# Mutating a minibinder against a winged helix-turn-helix protein

The target was a winged helix-turn-helix domain-containing protein from Hyphomicrobiales.

Target sequence: MSKLAIKRAFAIRNEKLTPCSRLVLVAICDEIEHDCALTCSISQNKIGRKVGVTHNTVARRVADLCELGYLTVTRQRDARGYQKTNIYRVNLPVGAEPSCDGGRS

Starting binder: DDDDDIKAVKALMRIIIRYLGDKSKKYKELLEKLYDKFSTNGSAAAALDILLQIFEDALLSDNPKAFEKALKRALKN

Structure prediction before any mutation:
Amino acid sequence: MSKLAIKRAFAIRNEKLTPCSRLVLVAICDEIEHDCALTCSISQNKIGRKVGVTHNTVARRVADLCELGYLTVTRQRDARGYQKTNIYRVNLPVGAEPSCDGGRS
Amino acid sequence: DDDDDIKAVKALMRIIIRYLGDKSKKYKELLEKLYDKFSTNGSAAAALDILLQIFEDALLSDNPKAFEKALKRALKN
Repeated sequence: MSKLAIKRAFAIRNEKLTPCSRLVLVAICDEIEHDCALTCSISQNKIGRKVGVTHNTVARRVADLCELGYLTVTRQRDARGYQKTNIYRVNLPVGAEPSCDGGRS
Repeated sequence: DDDDDIKAVKALMRIIIRYLGDKSKKYKELLEKLYDKFSTNGSAAAALDILLQIFEDALLSDNPKAFEKALKRALKN
């Protein structure tokens, strides 16, 4: 558990970061073991059970977090080609910065 | 999405309580009152933003007394 990553996830000020997306981000931060690496490996089913939403909802919120720049996902496969759990890297700003006020692309 | 966002705010409040002072039902009750106050006139996202602004210093400091003080101040307004 990285308290630093969790605190930074709570400190984000971004109108595009929905409550559910923030919850998924915090849940990933809770799985980080080392403050210096800011990475973890966890299944989306486990994230869903941890926060009380379906794994499909988790997948959508992870995509949202990647688009916002808060998360990077690396897909893994084992030596036999079977899919392994993803590696998540959390990209957190030191200070909150407004990305866009009321605008849409 | 609104249902997911409402559930998410409640889960986030439980996580906040866990990291700030794990033992207090009073923090849970105060947070729920404050959420109800702010969500009456807005969305779950807006209520969460206000809650996080109120508790920013307390969350960053890991200080349960700062958290309780911010809760009490917010409930007066």

All structures were predicted, and every verdict on binding was computed from their interfaces rather than measured.

## Mutant 1

With p.Ala8Met, p.Leu52Gln and p.Glu56Ala in the binder, the modelled interface improved greatly, and this mutant became the baseline. The pose shifted, and Met8 in helix 1 reached the target's hydrophobic Val51 and Val53. In helix 3, Gln52 added hydrogen bonds to target Arg22 and the Pro19 backbone, while position 56 exchanged a salt bridge to target Arg13 for packing against Phe10. Any of these could have contributed.

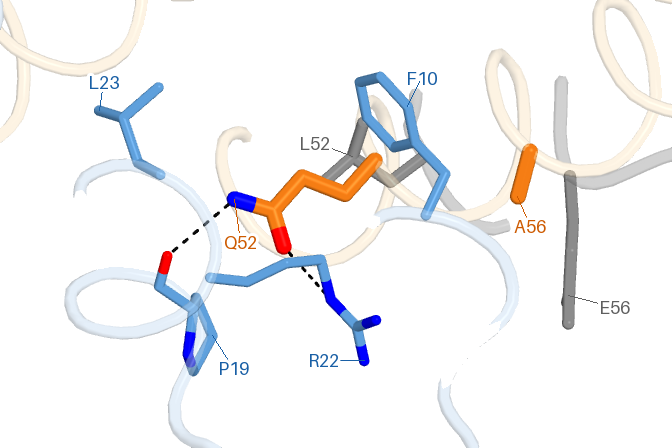
Mutations p.Leu52Gln and p.Glu56Ala near target Phe10, Pro19 and Arg22, with the old binder laid onto the new pose (old side chains gray, new orange, target blue). Each close-up shows one of several predicted models, with close polar atoms joined by dashes; the text counts only contacts that most of the models share.

## Mutant 2

Predicted binding was reduced by p.Asp4Glu, p.Leu12Val and p.Leu60Ile. Binder Glu4 reached target Val53, and the other two positions kept their partners. The shorter Val12 may have fitted less snugly against target Phe10 and Leu23.

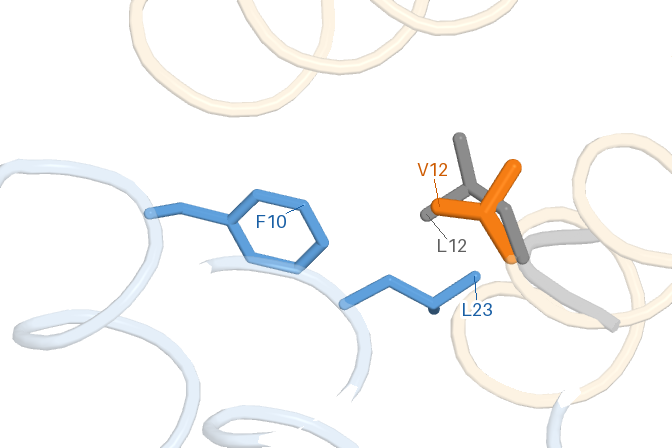
Mutation p.Leu12Val beside target Phe10 and Leu23.

## Mutant 3

The mutant carrying p.Ile16Phe, p.Arg18Tyr and p.Leu60Phe was far less likely to bind, by the model. It could not be placed reliably, leaving its contacts unknown. Tyrosine could not have kept binder Arg18's salt bridge to target Asp30, and three new rings may have crowded the interface.

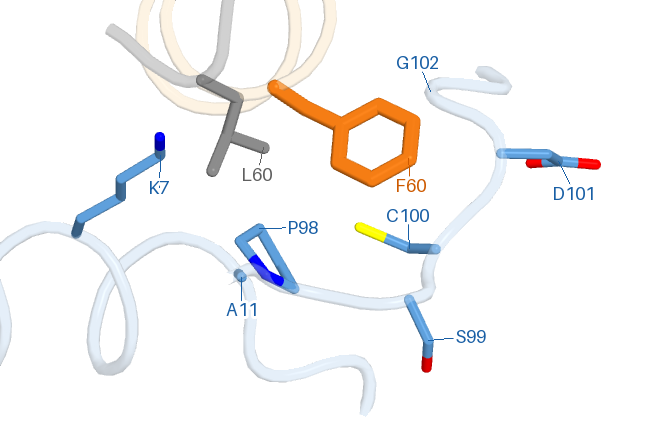
Mutation p.Leu60Phe with target Lys7, Ala11 and Pro98 to Gly102.

## Mutant 4

After p.Gln52Trp and p.Leu60Asp, the modelled interaction got much weaker. Tryptophan reached target Leu23 and Val26 but forfeited both of glutamine's hydrogen bonds, and aspartate left target Ala11. The added hydrophobic surface apparently did not repay these losses.

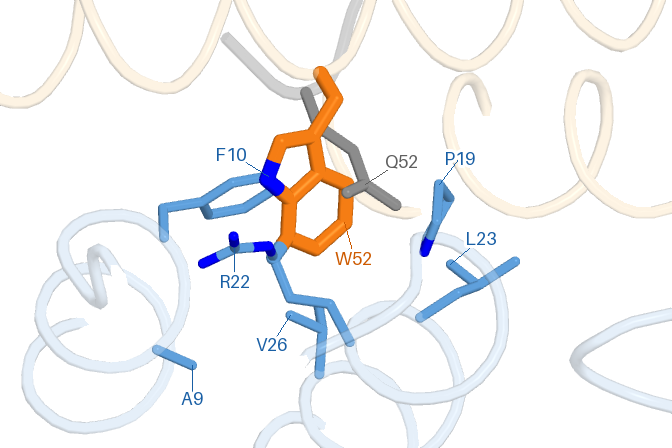
Mutation p.Gln52Trp among target Phe10, Arg22, Leu23 and Val26.

## Mutant 5

Two helix 3 mutations, p.Leu48Val and p.Ala56Met, were predicted to impair binding severely. The shortened Val48 only grazed target Pro19. Met56 stayed on target Phe10, but binder Ile16 lost that ring, suggesting that the extra bulk disturbed nearby packing.

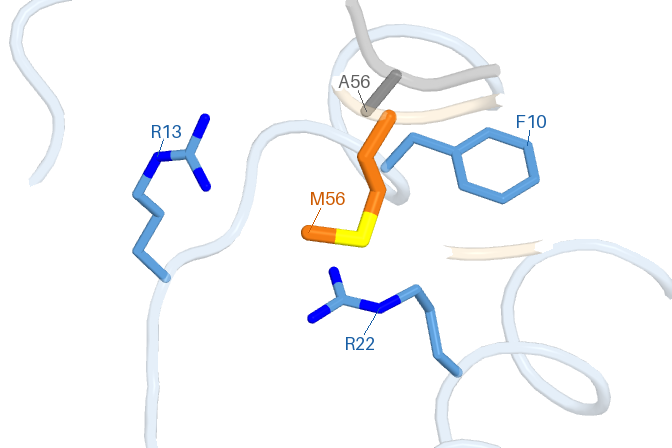
Mutation p.Ala56Met near target Phe10, Arg13 and Arg22.

## Mutant 6

Combining p.Met8Val, p.Ile16Phe and p.Phe55Ile sharply reduced predicted binding. No dependable pose emerged to explain why. The mutations had altered two hydrophobic sites at once: binder Met8 had spanned target Cys20, Leu23, Val51 and Val53, and the other two residues had touched target Phe10.

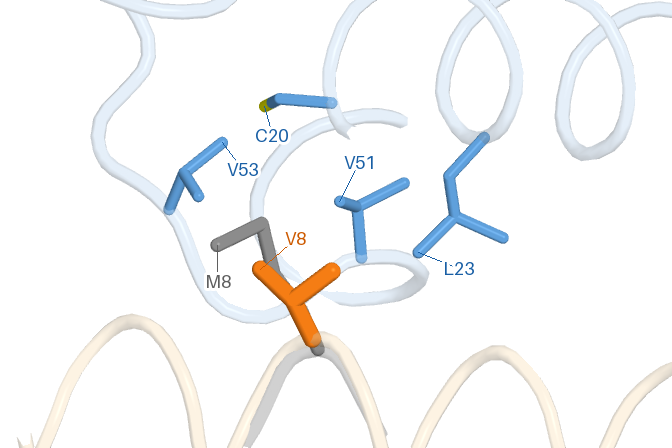
Mutation p.Met8Val with target Cys20, Leu23, Val51 and Val53.

## Mutant 7

With p.Lys7Arg, p.Ile15Leu and p.Ala56Ile, the modelled interface deteriorated greatly. Positions 7 and 56 kept their partners, while Leu15 in helix 1 traded target Ala27 for Phe10 and Asp30. Binder Ile16 and Tyr19 lost target Phe10 and Met1, respectively, so the changed side-chain shapes may have unsettled that helix.

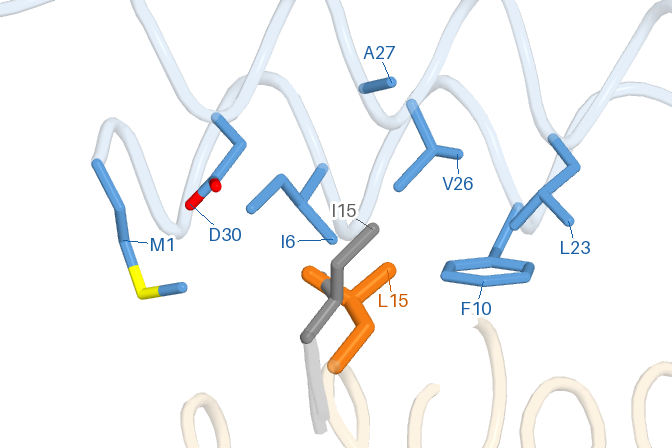
Mutation p.Ile15Leu among target Phe10, Val26, Ala27 and Asp30.

## Mutant 8

The pair p.Lys7Arg and p.Ser43Arg improved predicted binding and was carried into the baseline. Arg7 lay against target Gly52, as lysine had, and added a hydrogen bond to its backbone. Position 43 in helix 3 made no lasting contact before or after. Target Lys7 meanwhile exchanged a salt bridge with binder Asp62 for packing with Leu59, so the source of the gain was uncertain.

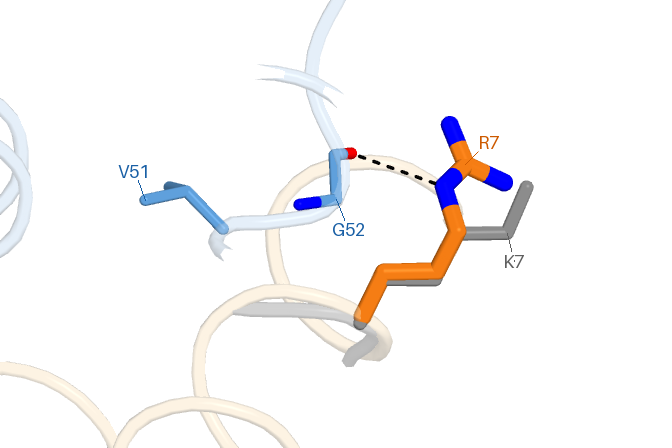
Mutation p.Lys7Arg beside target Val51 and Gly52.

## Mutant 9

With p.Asp4Glu, p.Ile6Ala and p.Leu34Ile, the modelled interaction got stronger, giving a new baseline. Glu4 touched target Val53, as Asp4 had in the preceding baseline, while positions 6 (helix 1) and 34 (helix 2) stayed off the interface. The contacts did not explain the gain.

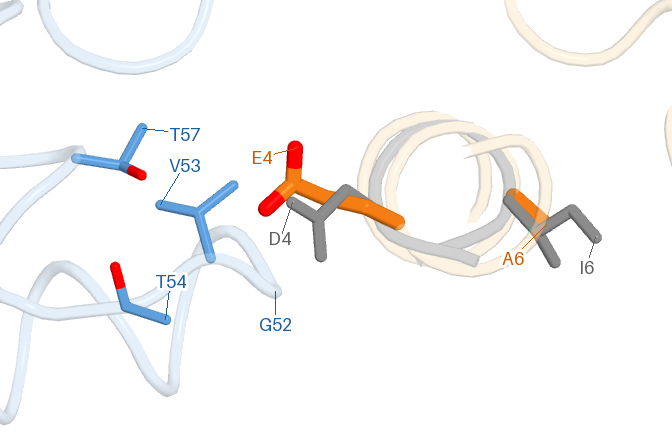
Mutations p.Asp4Glu and p.Ile6Ala with target Gly52, Val53 and Thr54.

## Mutant 10

Predicted binding was essentially unchanged by p.Ala11Gly, p.Ala56Gly and p.Lys65Glu, which were not kept. The glycines gave up most of the alanines' packing against target Val51 and Phe10, suggesting that those methyl groups contributed little. Position 65 in helix 4 remained outside the interface.

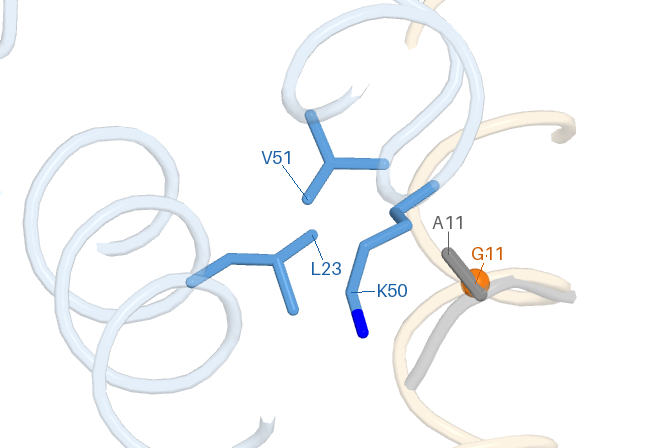
Mutation p.Ala11Gly near target Leu23, Lys50 and Val51.

## Mutant 11

Together, p.Arg7Asn, p.Met8Ile and p.Ala56Leu made binding far less likely, by the model. Asn7 lost the hydrogen bond to target Gly52, and Leu56 met target Ala11 instead of Phe10. Ile8 missed target Val51 and Val53, probably because its branched side chain lacked methionine's reach.

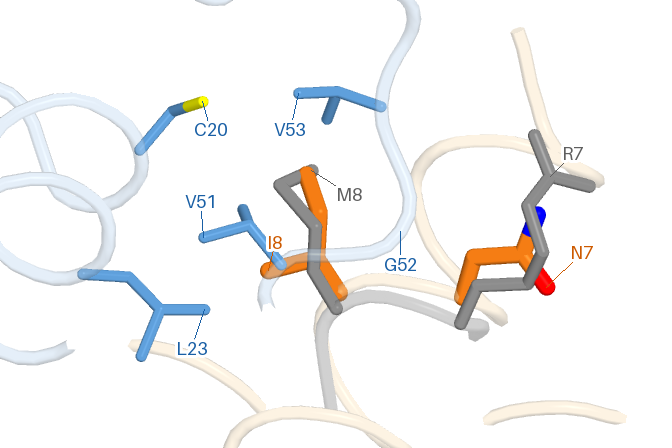
Mutations p.Met8Ile and p.Arg7Asn near target Cys20, Leu23 and Val51 to Val53.

## Mutant 12

The modelled interface deteriorated sharply under p.Leu48Ala, p.Asp49Phe and p.Asp57Asn, all in helix 3. Ala48 lost target Pro19, although Phe49 touched it as aspartate had. Neutral Asn57 could not keep the salt bridge to target Arg13. Either loss may have mattered.

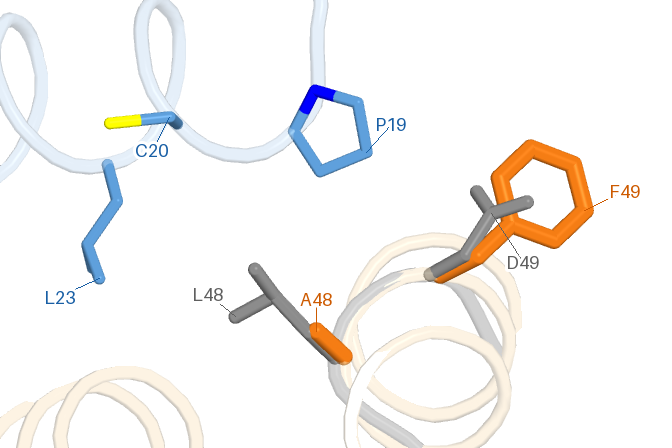
Mutations p.Leu48Ala and p.Asp49Phe near target Pro19, Cys20 and Leu23.

## Mutant 13

Introducing p.Leu12Trp, p.Arg18Val and p.Ala56Leu was predicted to impair binding greatly. The model found no trustworthy placement. Plausible causes were crowding around target Phe10, which binder Leu12 and Ala56 had both touched, and removal of the charge paired with target Asp30.

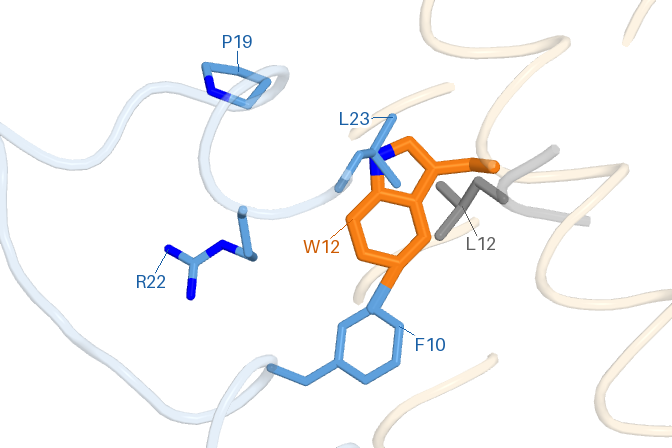
Mutation p.Leu12Trp with target Phe10, Pro19, Arg22 and Leu23.

## Mutant 14

With p.Arg7Lys and p.Leu60Ile, the modelled interaction held about level, and the baseline stayed. Lys7 still touched target Gly52 without the hydrogen bond, while Ile60 made firmer contact with target Ala11. Either that bond was worth little or the two changes offset each other.

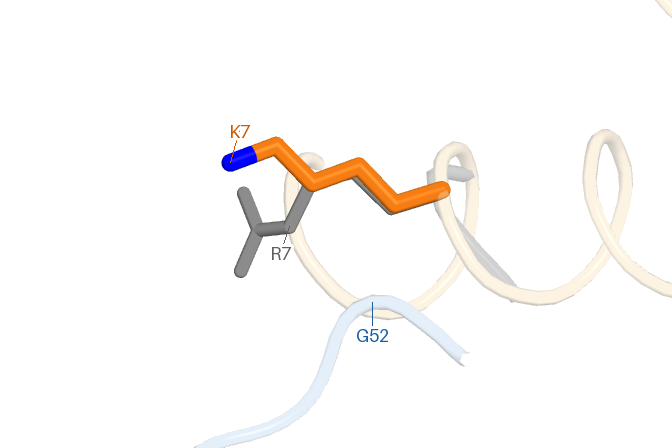
Mutation p.Arg7Lys beside target Gly52.

## Mutant 15

The mutations p.Leu48Phe and p.Phe55Trp reduced predicted binding. Both positions kept their target partners, Pro19 and Phe10, and Phe48 added Leu23. However, binder Gln52 lost its hydrogen bond to Pro19, and binder Ile15 and Asp49 lost packing, as though the larger rings had nudged the helices aside.

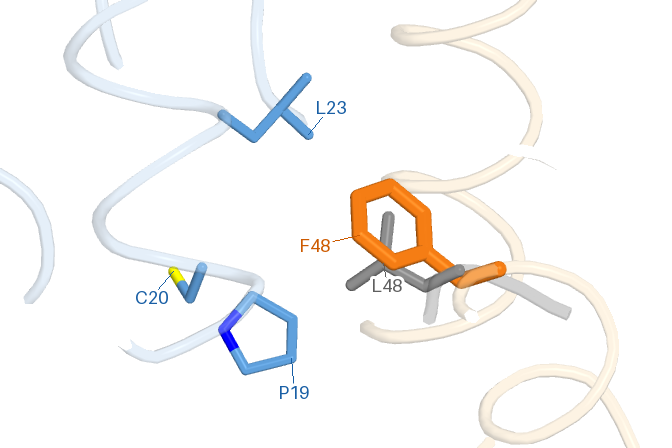
Mutation p.Leu48Phe beside target Pro19, Cys20 and Leu23.

## Mutant 16

The modelled interaction got far weaker with p.Glu4Phe and p.Leu48Glu. Phe4 left target Val53, and binder Arg7 lost its hydrogen bond to target Gly52. Glu48 only brushed target Pro19 and Leu23, a nonpolar patch probably ill suited to a carboxylate.

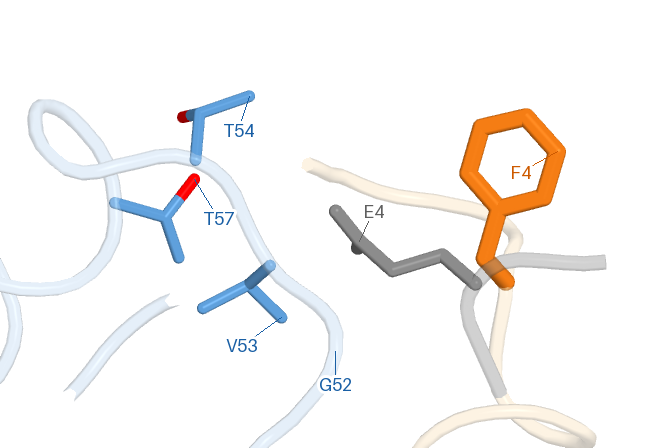
Mutation p.Glu4Phe with target Gly52, Val53, Thr54 and Thr57.

## Mutant 17

Predicted binding fell steeply with p.Arg18Pro, p.Gln52Met and p.Asp57His. The salt bridges to target Asp30 and Arg13 both disappeared, and Met52 preserved glutamine's packing without its hydrogen bonds. Proline, lacking a backbone amide hydrogen, may also have distorted helix 1.

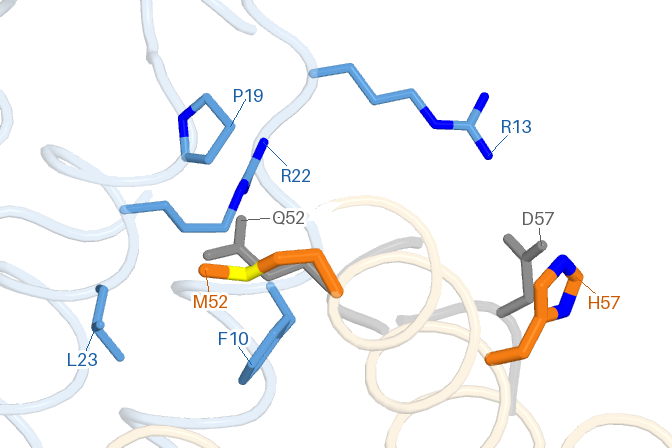
Mutations p.Gln52Met and p.Asp57His near target Phe10, Arg13, Pro19 and Arg22.

## Mutant 18

Under p.Ala11Pro, p.Ile15Leu and p.Leu59Lys, the modelled interface deteriorated severely. Leu15 again lost target Ala27, and charged Lys59 abandoned leucine's contacts with target Lys7 and Phe10. Pro11 still touched target Val51 but may have bent helix 1, since binder Arg7 came away from target Gly52.

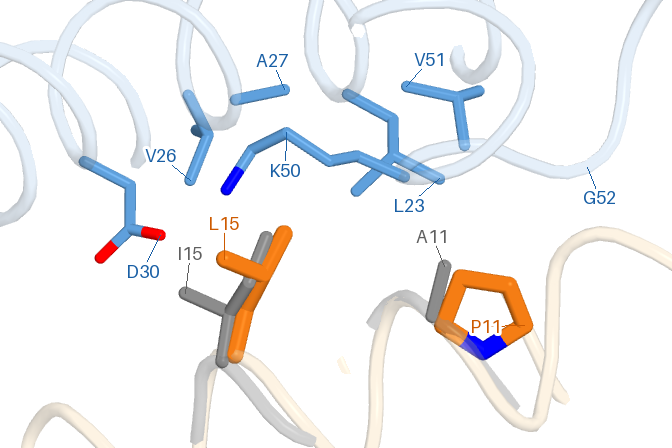
Mutations p.Ile15Leu and p.Ala11Pro near target Val26, Ala27, Asp30 and Val51.

## Mutant 19

The pair p.Met8Gln and p.Tyr19Phe left predicted binding about the same and was not adopted. Glutamine, similar in length to methionine, retained target Cys20, Leu23 and Val53, though not Val51. Phe19 kept tyrosine's packing against target Met1, Lys3 and Ile6 and its backbone hydrogen bond, suggesting that the hydroxyl was dispensable.

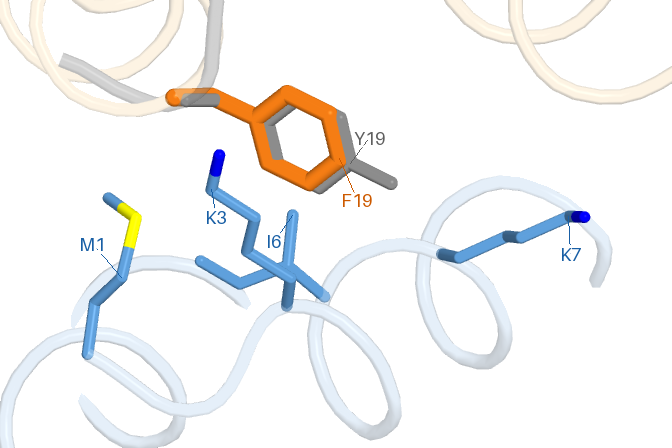
Mutation p.Tyr19Phe beside target Met1, Lys3 and Ile6.

## What the predictions favored

The best design was mutant 9, far more likely to bind than the starting binder, by the model. It accumulated the mutations of mutants 1, 8 and 9.

Final binder: DDDEDARMVKALMRIIIRYLGDKSKKYKELLEKIYDKFSTNGRAAAALDILQQIFADALLSDNPKAFEKALKRALKN

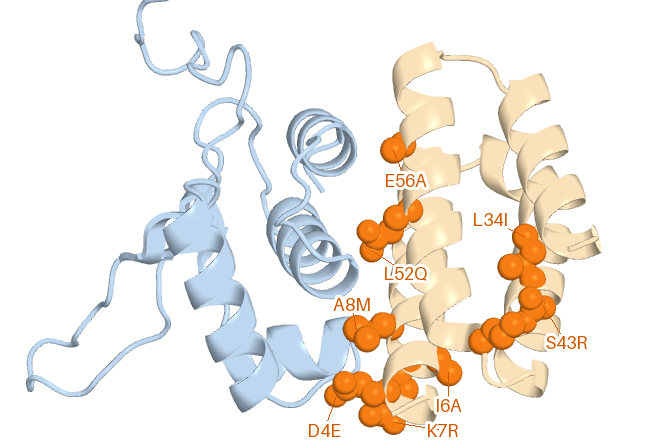
The final complex, with the target pale blue, the binder pale orange and side chains that differ from the start as orange spheres.

Because mutations always came in groups, preferences at single positions remained inferences. In binder helix 1, the predictions favored a long, flexible residue at position 8 reaching from target Cys20 and Leu23 to Val53, leucine at 12 against Phe10 and Leu23, and isoleucine at 15 against Val26 and Ala27. Arginine at 18 paired with target Asp30, and either tyrosine or phenylalanine served at 19.

In binder helix 3, they favored leucine at 48 on target Pro19, glutamine at 52 for hydrogen bonds to Pro19 and Arg22, and aspartate at 57 opposite Arg13. Binder Phe55, Leu59 and a small residue at 56 gathered around target Phe10.

The predictions disfavored designs with valine or isoleucine at 8, bulk at 56, larger rings in the hydrophobic contacts, charge at 48 or 59, proline in helix 1, or loss of the polar side chains at 18, 52 and 57.